Target, the UPF0184 protein from Branchiostoma: MANVNGYVDLLEGIPDETKEEMVELNNTLDKLDSCLDALEEQNDSLNAKLRDLLQSSQQARQELQAERQSLETEQNTEPSTKSDQEQKKQ

Starting binder, a 93-residue minibinder: SMRALRGVLREVKSDLRTLRGLTEILVAHMEAVGALPQADLLSDTYKHMASMASRIEHSTAMSVDEKVRKLRVLKGHIVRLTNRLRRNIAAVN

Structure prediction before any mutation:
């Protein structure tokens, strides 16, 4: 049933008009298979890149957060003046 | 037989309803990524299968046995495409 020759044999006894439509449909499904393979490959590539970007972004945020907490701890341990330590937050 | 015809018609109509839903989902994804010829090809293929099922059902030139045989072939194609779309929808998400 899956190959063209077997498909054509199954169609014997069917009016020529419908037989041609079934063959054309089978060819279209082969074309769609190729199209969908390409889309799947593109999506796999995009997902891999997105995971890498999210990992890199998360790591950078964690490093910046650790630095900010260290600086905030240093500021909190002094009787500080606002004018000396003014720092814009997020 | 008429019982066989009614059975395979019920199956084909149910399978077409499932395929329509999956087609709509994947066409929307294809359109979103700019794969417009592919979206058209998929949409047209579904419409062609649905049209063919209807023409076989309502044919006055085909015997009952011919209708059953043709609908079984068409069902095979519908199931093939349905399974492929399910795989791609999982991969796209």
């Amino acid at each position: 049933m899956a190959n063209v020759n077997g498909y054509v044999d199954l169609l014997e006894g069917i009016p020529d008009e419908t037989k041609e439509e079934m063959v054309e449909l089978n060819n279209t499904l082969d074309k769609l298979d190729s199209c969908l393979d390409a889309l799947e490959e593109q999506n796999d590539s995009l997902n891999a890149k997105l995971r890498d970007l999210l990992q890199s972004s998360q790591q950078a945020r964690q490093e910046l957060q650790a630095e900010r907490q260290s600086l905030e701890t240093e500021q909190n341990t002094e009787p500080s003046t606002k004018s000396d330590q003014e720092q814009k937050k997020q | 037989s008429m019982r066989a015809l009614r059975g395979v018609l019920r199956e084909v109509k149910s399978d077409l309803r499932t395929l329509r839903g999956l087609t709509e989902i994947l066409v929307a994804h294809m359109e979103a990524v700019g794969a417009l010829p592919q979206a058209d090809l998929l949409s047209d293929t579904y419409k062609h299968m649905a049209s063919m099922a209807s023409r076989i059902e309502h044919s006055t030139a085909m015997s009952v046995d011919e209708k059953v045989r043709k609908l079984r072939v068409l069902k095979g194609h519908i199931v093939r495409l349905t399974n492929r779309l399910r795989r791609n929808i999982a991969a796209v998400n």

The site lay along a helical stretch of the target, where M22, L25, L29, L32, L36 and L39 formed a hydrophobic stripe, bordered by E21 near one end and by an acidic row of D30, D33, D37 and E40. Binder helices 2 and 3 covered most of the stripe, with arginines reaching the acidic residues. All structures and binding outcomes described here were predicted computationally, not measured. Each design was compared with the parent sequence, the best binder up to that point.

## Design 1: L74W

The L74W variant was predicted to be a much weaker binder than the parent sequence. Binder L74, on helix 3, had only grazed target M22 and L25, and the variant could not be placed reliably on the target. The bulky indole may have crowded the interface or the binder's own core.

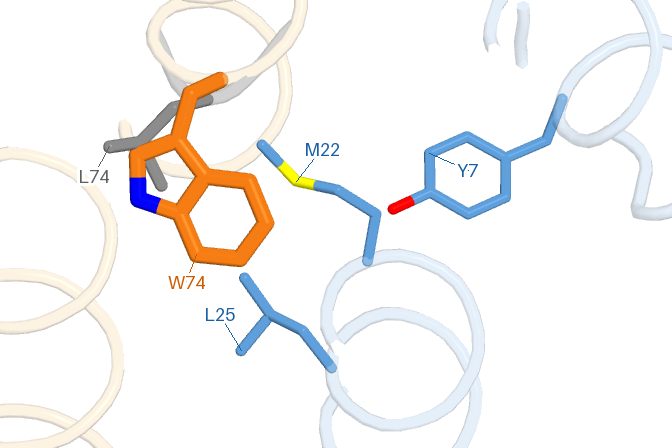
L74W overlaid on the parent pose near target Y7, M22 and L25, with the old side chain gray, the new one orange and target residues blue. In every panel, a dashed line is a polar contact in that particular model; only those that persist from model to model count as bonds in the text.

## Design 2: M30V+E66N+R84F

The M30V+E66N+R84F variant was dropped, with worse predicted binding. Binder M30 had rested against target L39, binder E66 had no stable partner, and binder R84 had formed salt bridges with target D33, D37 and E40. No dependable complex emerged. Lost charge pairing was a plausible cause, although the substitutions were not separated.

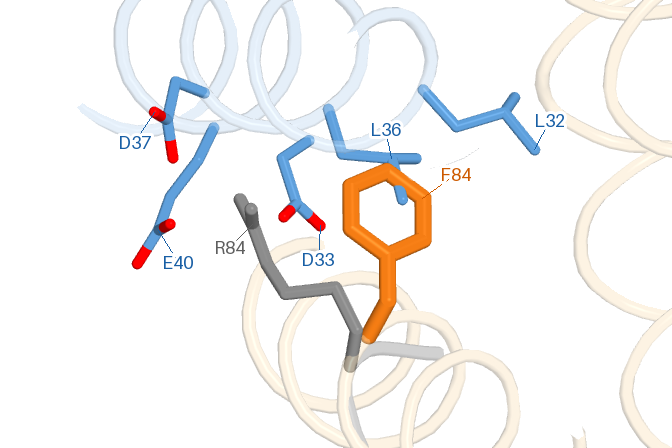
R84F overlaid on the parent pose near target L32, D33, L36, D37 and E40.

## Design 3: R80K

The computed consequence of R80K was weakened binding. On binder helix 3, R80 had hydrogen-bonded to target N26, lain against L29 and paired with D30 and D33. Lysine kept the charge but left the binding geometry uncertain, suggesting that the reach and branched hydrogen bonding of the guanidinium group mattered.

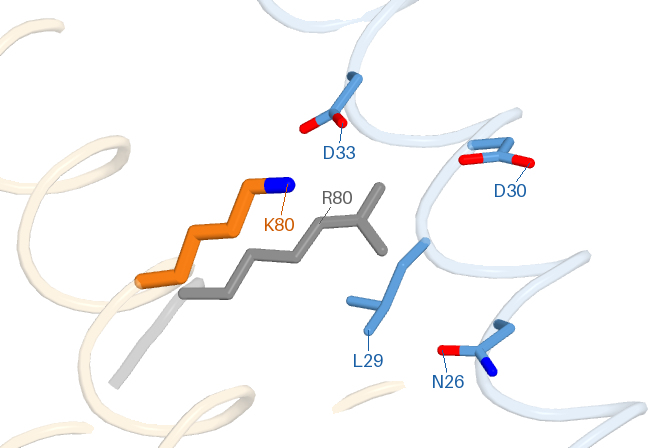
R80K beside target N26, L29, D30 and D33.

## Design 4: V73I

After V73I, the binder showed approximate parity in predicted affinity with the parent sequence. Both side chains at this helix 3 position contacted target M22, so the extra carbon appeared to fit without adding anything useful. Valine was retained.

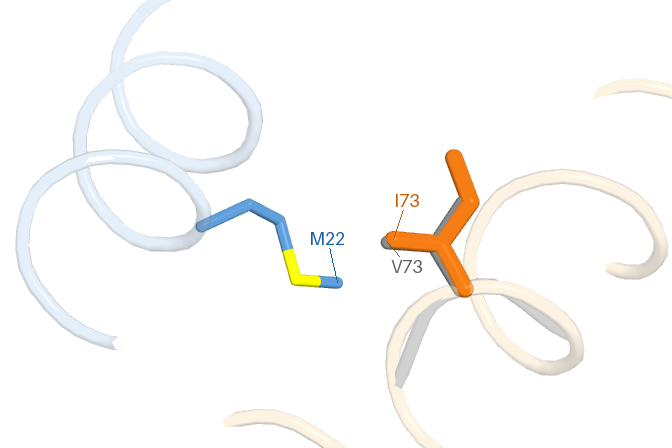
V73I beside target M22, with the parent binder overlaid on the new pose.

## Design 5: T45I

In the presence of T45I, modelled binding appeared greatly diminished. Binder T45, on helix 2, had sat against target T28 and L32, whereas isoleucine gave no well-defined complex. Although it might seem a good partner for leucine, its added bulk or its lack of a hydroxyl may have spoiled a close fit.

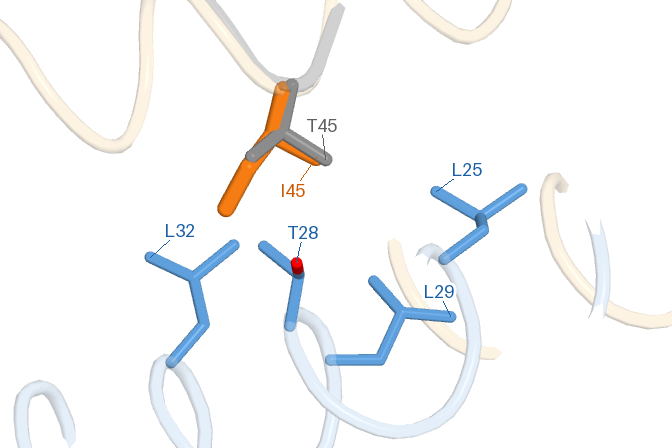
T45I overlaid on the parent pose near target L25, T28, L29 and L32.

## Design 6: R80Y

When the binder took on R80Y, the predicted result was a loss of binding. Tyrosine could not supply the arginine's salt bridges to target D30 and D33, and its own contacts remained unresolved. Together with R80K, this suggested that neither charge alone nor a large hydrogen-bonding side chain was sufficient.

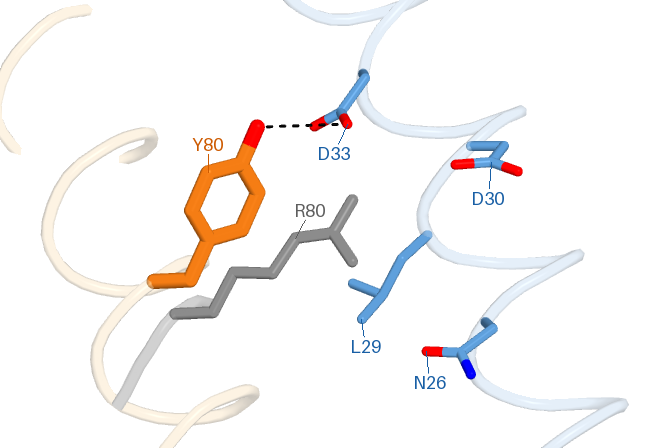
R80Y beside target N26, L29, D30 and D33.

## Design 7: H77V

The H77V variant was a far weaker binder than the parent sequence in the predictions. Binder H77, on helix 3, had covered target L25, N26 and L29 at the middle of the site. No reliable arrangement was found with valine, which is short, β-branched and less favorable in helices, and may have failed to span the gap.

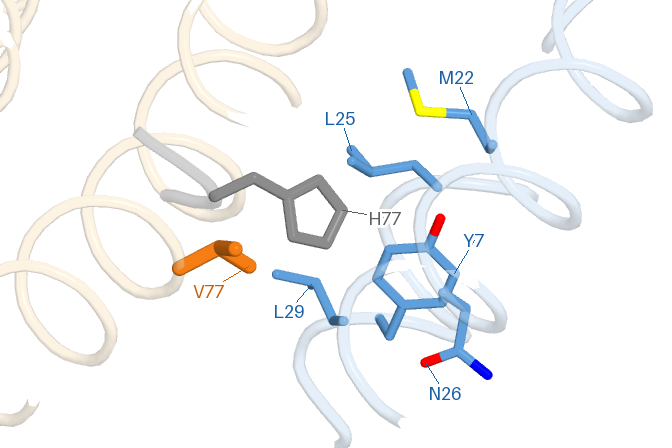
H77V beside target Y7, M22, L25, N26 and L29.

## Design 8: L41Q+H77W+L81M

The L41Q+H77W+L81M variant was discarded, as its computed binding was much worse. Binder L41 had contacted target K31 and L32, while binder H77 and L81 both met target L29. The new interface could not be assigned. A polar glutamine on the stripe or crowding by tryptophan could each have contributed.

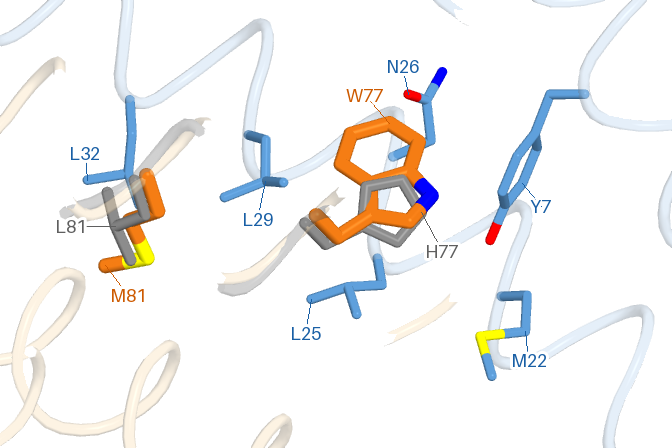
H77W+L81M overlaid on the parent pose near target Y7, M22, L25, N26, L29 and L32.

## Design 9: M52K

M52K resulted in weakened predicted binding. Binder M52, on helix 2, had lain across target E21 and M22. Lysine might in principle have paired with the glutamate, but no convincing placement was obtained, and the position seemed better served by nonpolar packing.

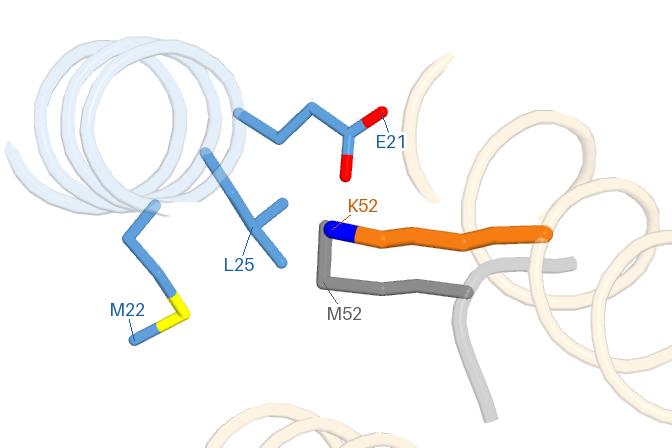
M52K beside target E21, M22 and L25.

## Design 10: N88F

After N88F, the binder showed a large gain in predicted affinity over the parent sequence. Binder N88, late in helix 3, had touched target L36 and hydrogen-bonded to its backbone. Phenylalanine gave up that bond but spread across target L36, L39 and E40, probably burying this end of the hydrophobic stripe more completely.

Elsewhere, binder M30 reached target L36, binder H48 met target E21, and binder R87 switched its salt bridge from target E40 to D37. This design became the parent sequence.

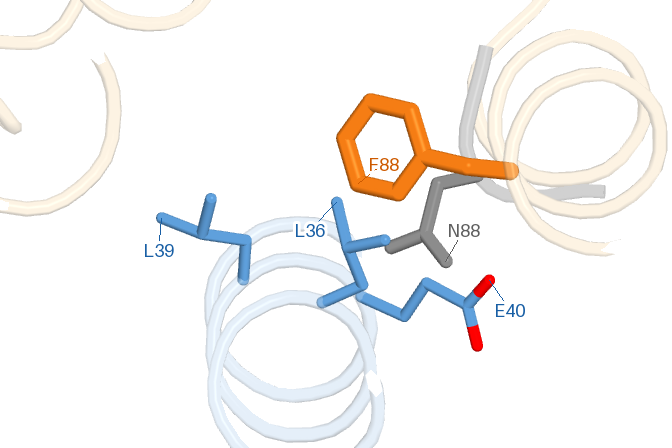
N88F beside target L36, L39 and E40.

## Design 11: L41F+L74N+F88D

With L41F+L74N+F88D present, computed binding appeared sharply diminished. Binder F41 kept the leucine's contacts and added target C35, while binder N74 only brushed target L25. Binder D88 lost the aromatic packing and placed a negative charge near target E40. That repulsion was a likely contributor, though its share could not be isolated.

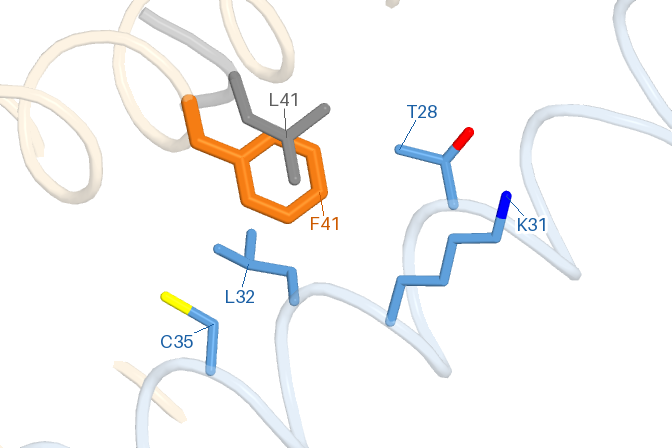
L41F beside target T28, K31, L32 and C35.

## Design 12: L41F+I56L+R84F

Giving the binder L41F+I56L+R84F led to a severe predicted loss of binding. In the parent sequence, binder L41 met target T28, K31 and L32, binder I56 met target T18, and binder R84 engaged the acidic row. The variant had no trustworthy binding mode. As in design 2, an uncharged ring at binder position 84 was one possible cause among several.

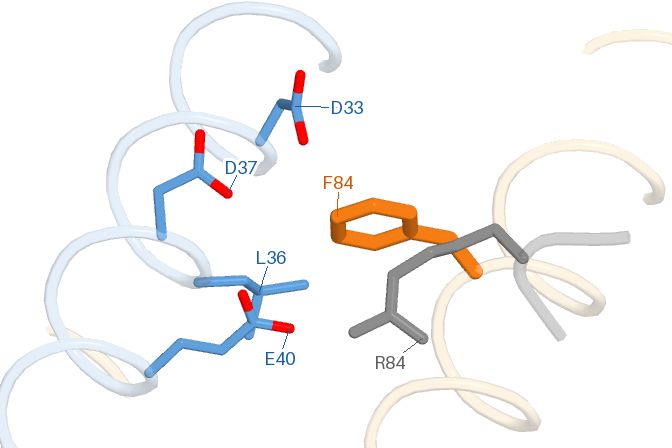
R84F beside target D33, L36, D37 and E40.

## Design 13: A35Y+R87N+V92L

The A35Y+R87N+V92L variant was modelled as a weaker binder than the parent sequence. Binder Y35, in a loop, contacted target L39 more fully than alanine had, but binder M30 lost target L36 and L39. Binder N87 lacked the salt bridge to target D37, and binder L92 simply kept the contact with target N43. The new packing apparently did not offset the losses.

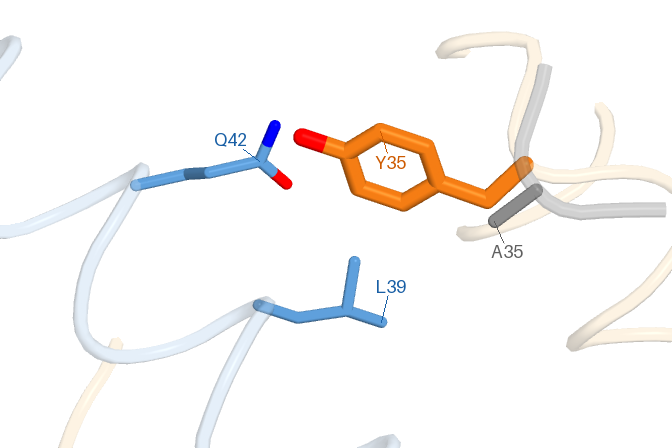
A35Y beside target L39 and Q42.

## Design 14: V73M

The V73M variant brought no clear gain or loss in predicted binding and was not kept. Methionine still rested on target M22, while binder H48 lost target E21 and binder M52 and I56 lost target T18. As with V73I, the position seemed tolerant of somewhat larger nonpolar side chains.

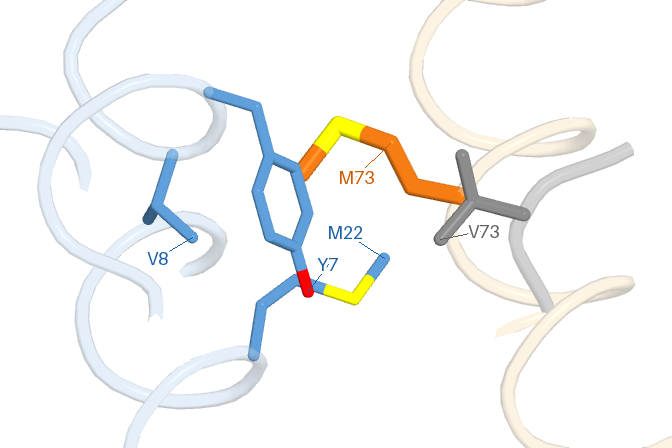
V73M beside target Y7, V8 and M22.

## Design 15: L41M+L42R+F88M

The modelled consequence of L41M+L42R+F88M was greatly weakened binding. Binder L41 and L42 had both contacted target L32, and binder F88 had covered target L36, L39 and E40. The variant's position on the target was uncertain. Putting a charge against the stripe and removing the aromatic ring were both plausible liabilities.

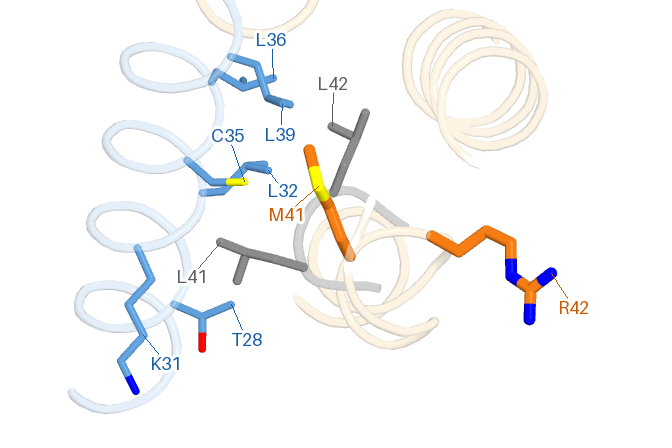
L41M+L42R beside target T28, K31, L32, C35, L36 and L39.

## Design 16: H29Y+K70S+H77L

After H29Y+K70S+H77L, the binder showed a gain in computed affinity over the parent sequence. On binder helix 1, Y29 lightly touched target N43, where histidine had no steady partner. On helix 3, S70 gave up the lysine's salt bridge to target D16 and only skimmed target I14, P15, T18 and M22. Binder L77 kept target L25 and L29 but lost N26.

Binder H48 and M52 also gained target L25, and binder M62 gained target P15, while packing on target T18 receded. The small serine may have let the target loop settle closer, but no substitution was tested alone here. All three were carried into the new parent sequence.

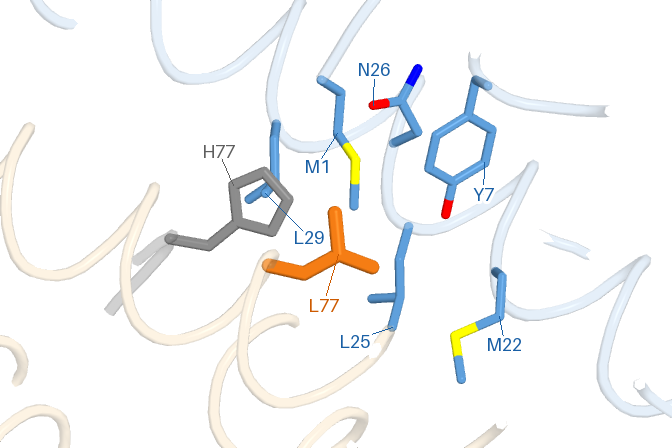
H77L beside target M1, Y7, M22, L25, N26 and L29.

## Design 17: L77H

In the presence of the reversion L77H, predicted binding appeared essentially unaffected. Histidine kept target L25 and L29, regained N26 and hydrogen-bonded to Y7, while binder H48 and M52 lost target L25. The preceding gain therefore probably came from H29Y, K70S or both. Leucine stayed in the parent sequence.

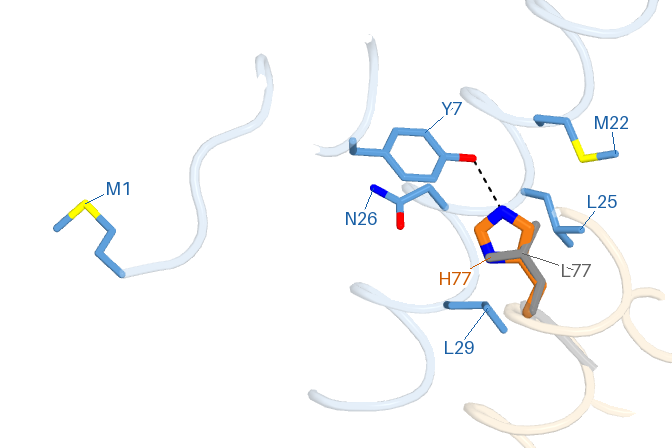
L77H beside target M1, Y7, M22, L25, N26 and L29.

## Design 18: L42W+R84L+V92D

When the binder took on L42W+R84L+V92D, the computed result was a loss of binding. Binder W42 extended from target L32 to L36, and binder D92 barely reached target N43, against which valine had rested. Binder L84 still touched target D33 and L36 but could form no salt bridges, and binder R80 also lost its pairing with target D33. Poorer charge complementarity may have outweighed the added packing.

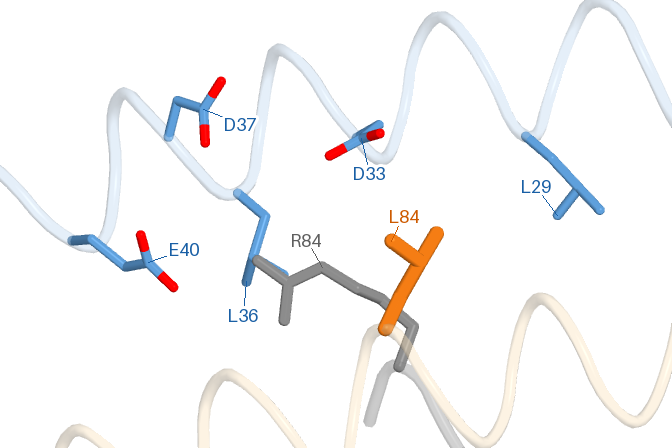
R84L beside target L29, D33, L36, D37 and E40.

## Design 19: H48R+R55K+K75R

The H48R+R55K+K75R variant was little different from the parent sequence in predicted binding. Binder R48 hydrogen-bonded to target T28, replacing the histidine's contacts with target E21 and L25. Binder K55 kept the salt bridge to target E21 and added E17, and binder position 75 still had no stable contact. These exchanges seemed to balance, and none was retained.

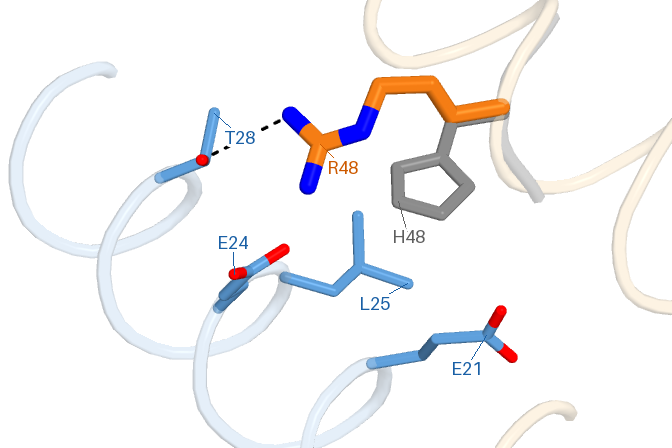
H48R beside target E21, E24, L25 and T28.

## Final design and target preferences

The best overall was design 16, which carried H29Y+K70S+H77L+N88F relative to the starting binder. It was predicted to bind far better than that binder, with a confidently modelled interface.

Final binder: SMRALRGVLREVKSDLRTLRGLTEILVAYMEAVGALPQADLLSDTYKHMASMASRIEHSTAMSVDEKVRSLRVLKGLIVRLTNRLRRFIAAVN

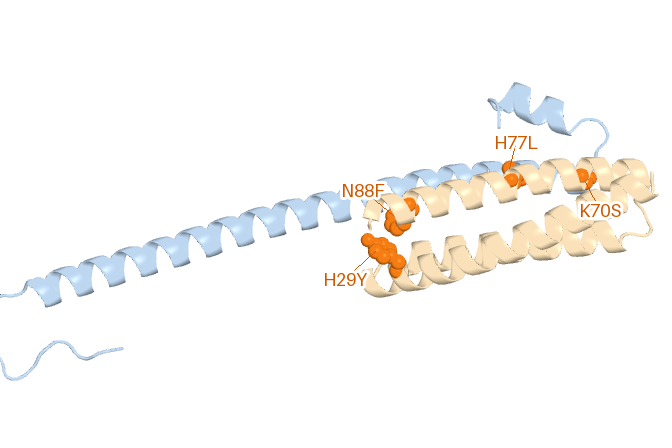
The final complex, with the target pale blue, the binder pale orange and side chains that differ from the start shown as orange spheres.

The predictions favored continuous, largely nonpolar coverage of the target stripe from M22 to L39, supplied by binder M30, L41, L42, M49, M52, V73, L77, L81 and F88. The clearest single preference was for phenylalanine over asparagine at binder position 88, against target L36 and L39. Binder position 73 accepted valine, isoleucine or methionine, and position 77 accepted histidine or leucine. Binder Y29 and S70 were favored together, with their separate roles unresolved.

Along the target's acidic row, the predictions favored arginine at binder position 80 over both lysine and tyrosine. They also pointed to keeping binder R84 and R87, although these were only replaced alongside other residues. Near target E21, binder positions 48 and 55 appeared to tolerate other basic side chains.

The changes to avoid in the binder were tryptophan at position 74, isoleucine in place of T45, valine at 77 and lysine at 52. Combined substitutions also suggested keeping charges off the hydrophobic stripe at binder positions 42 and 88, particularly an acid next to target E40.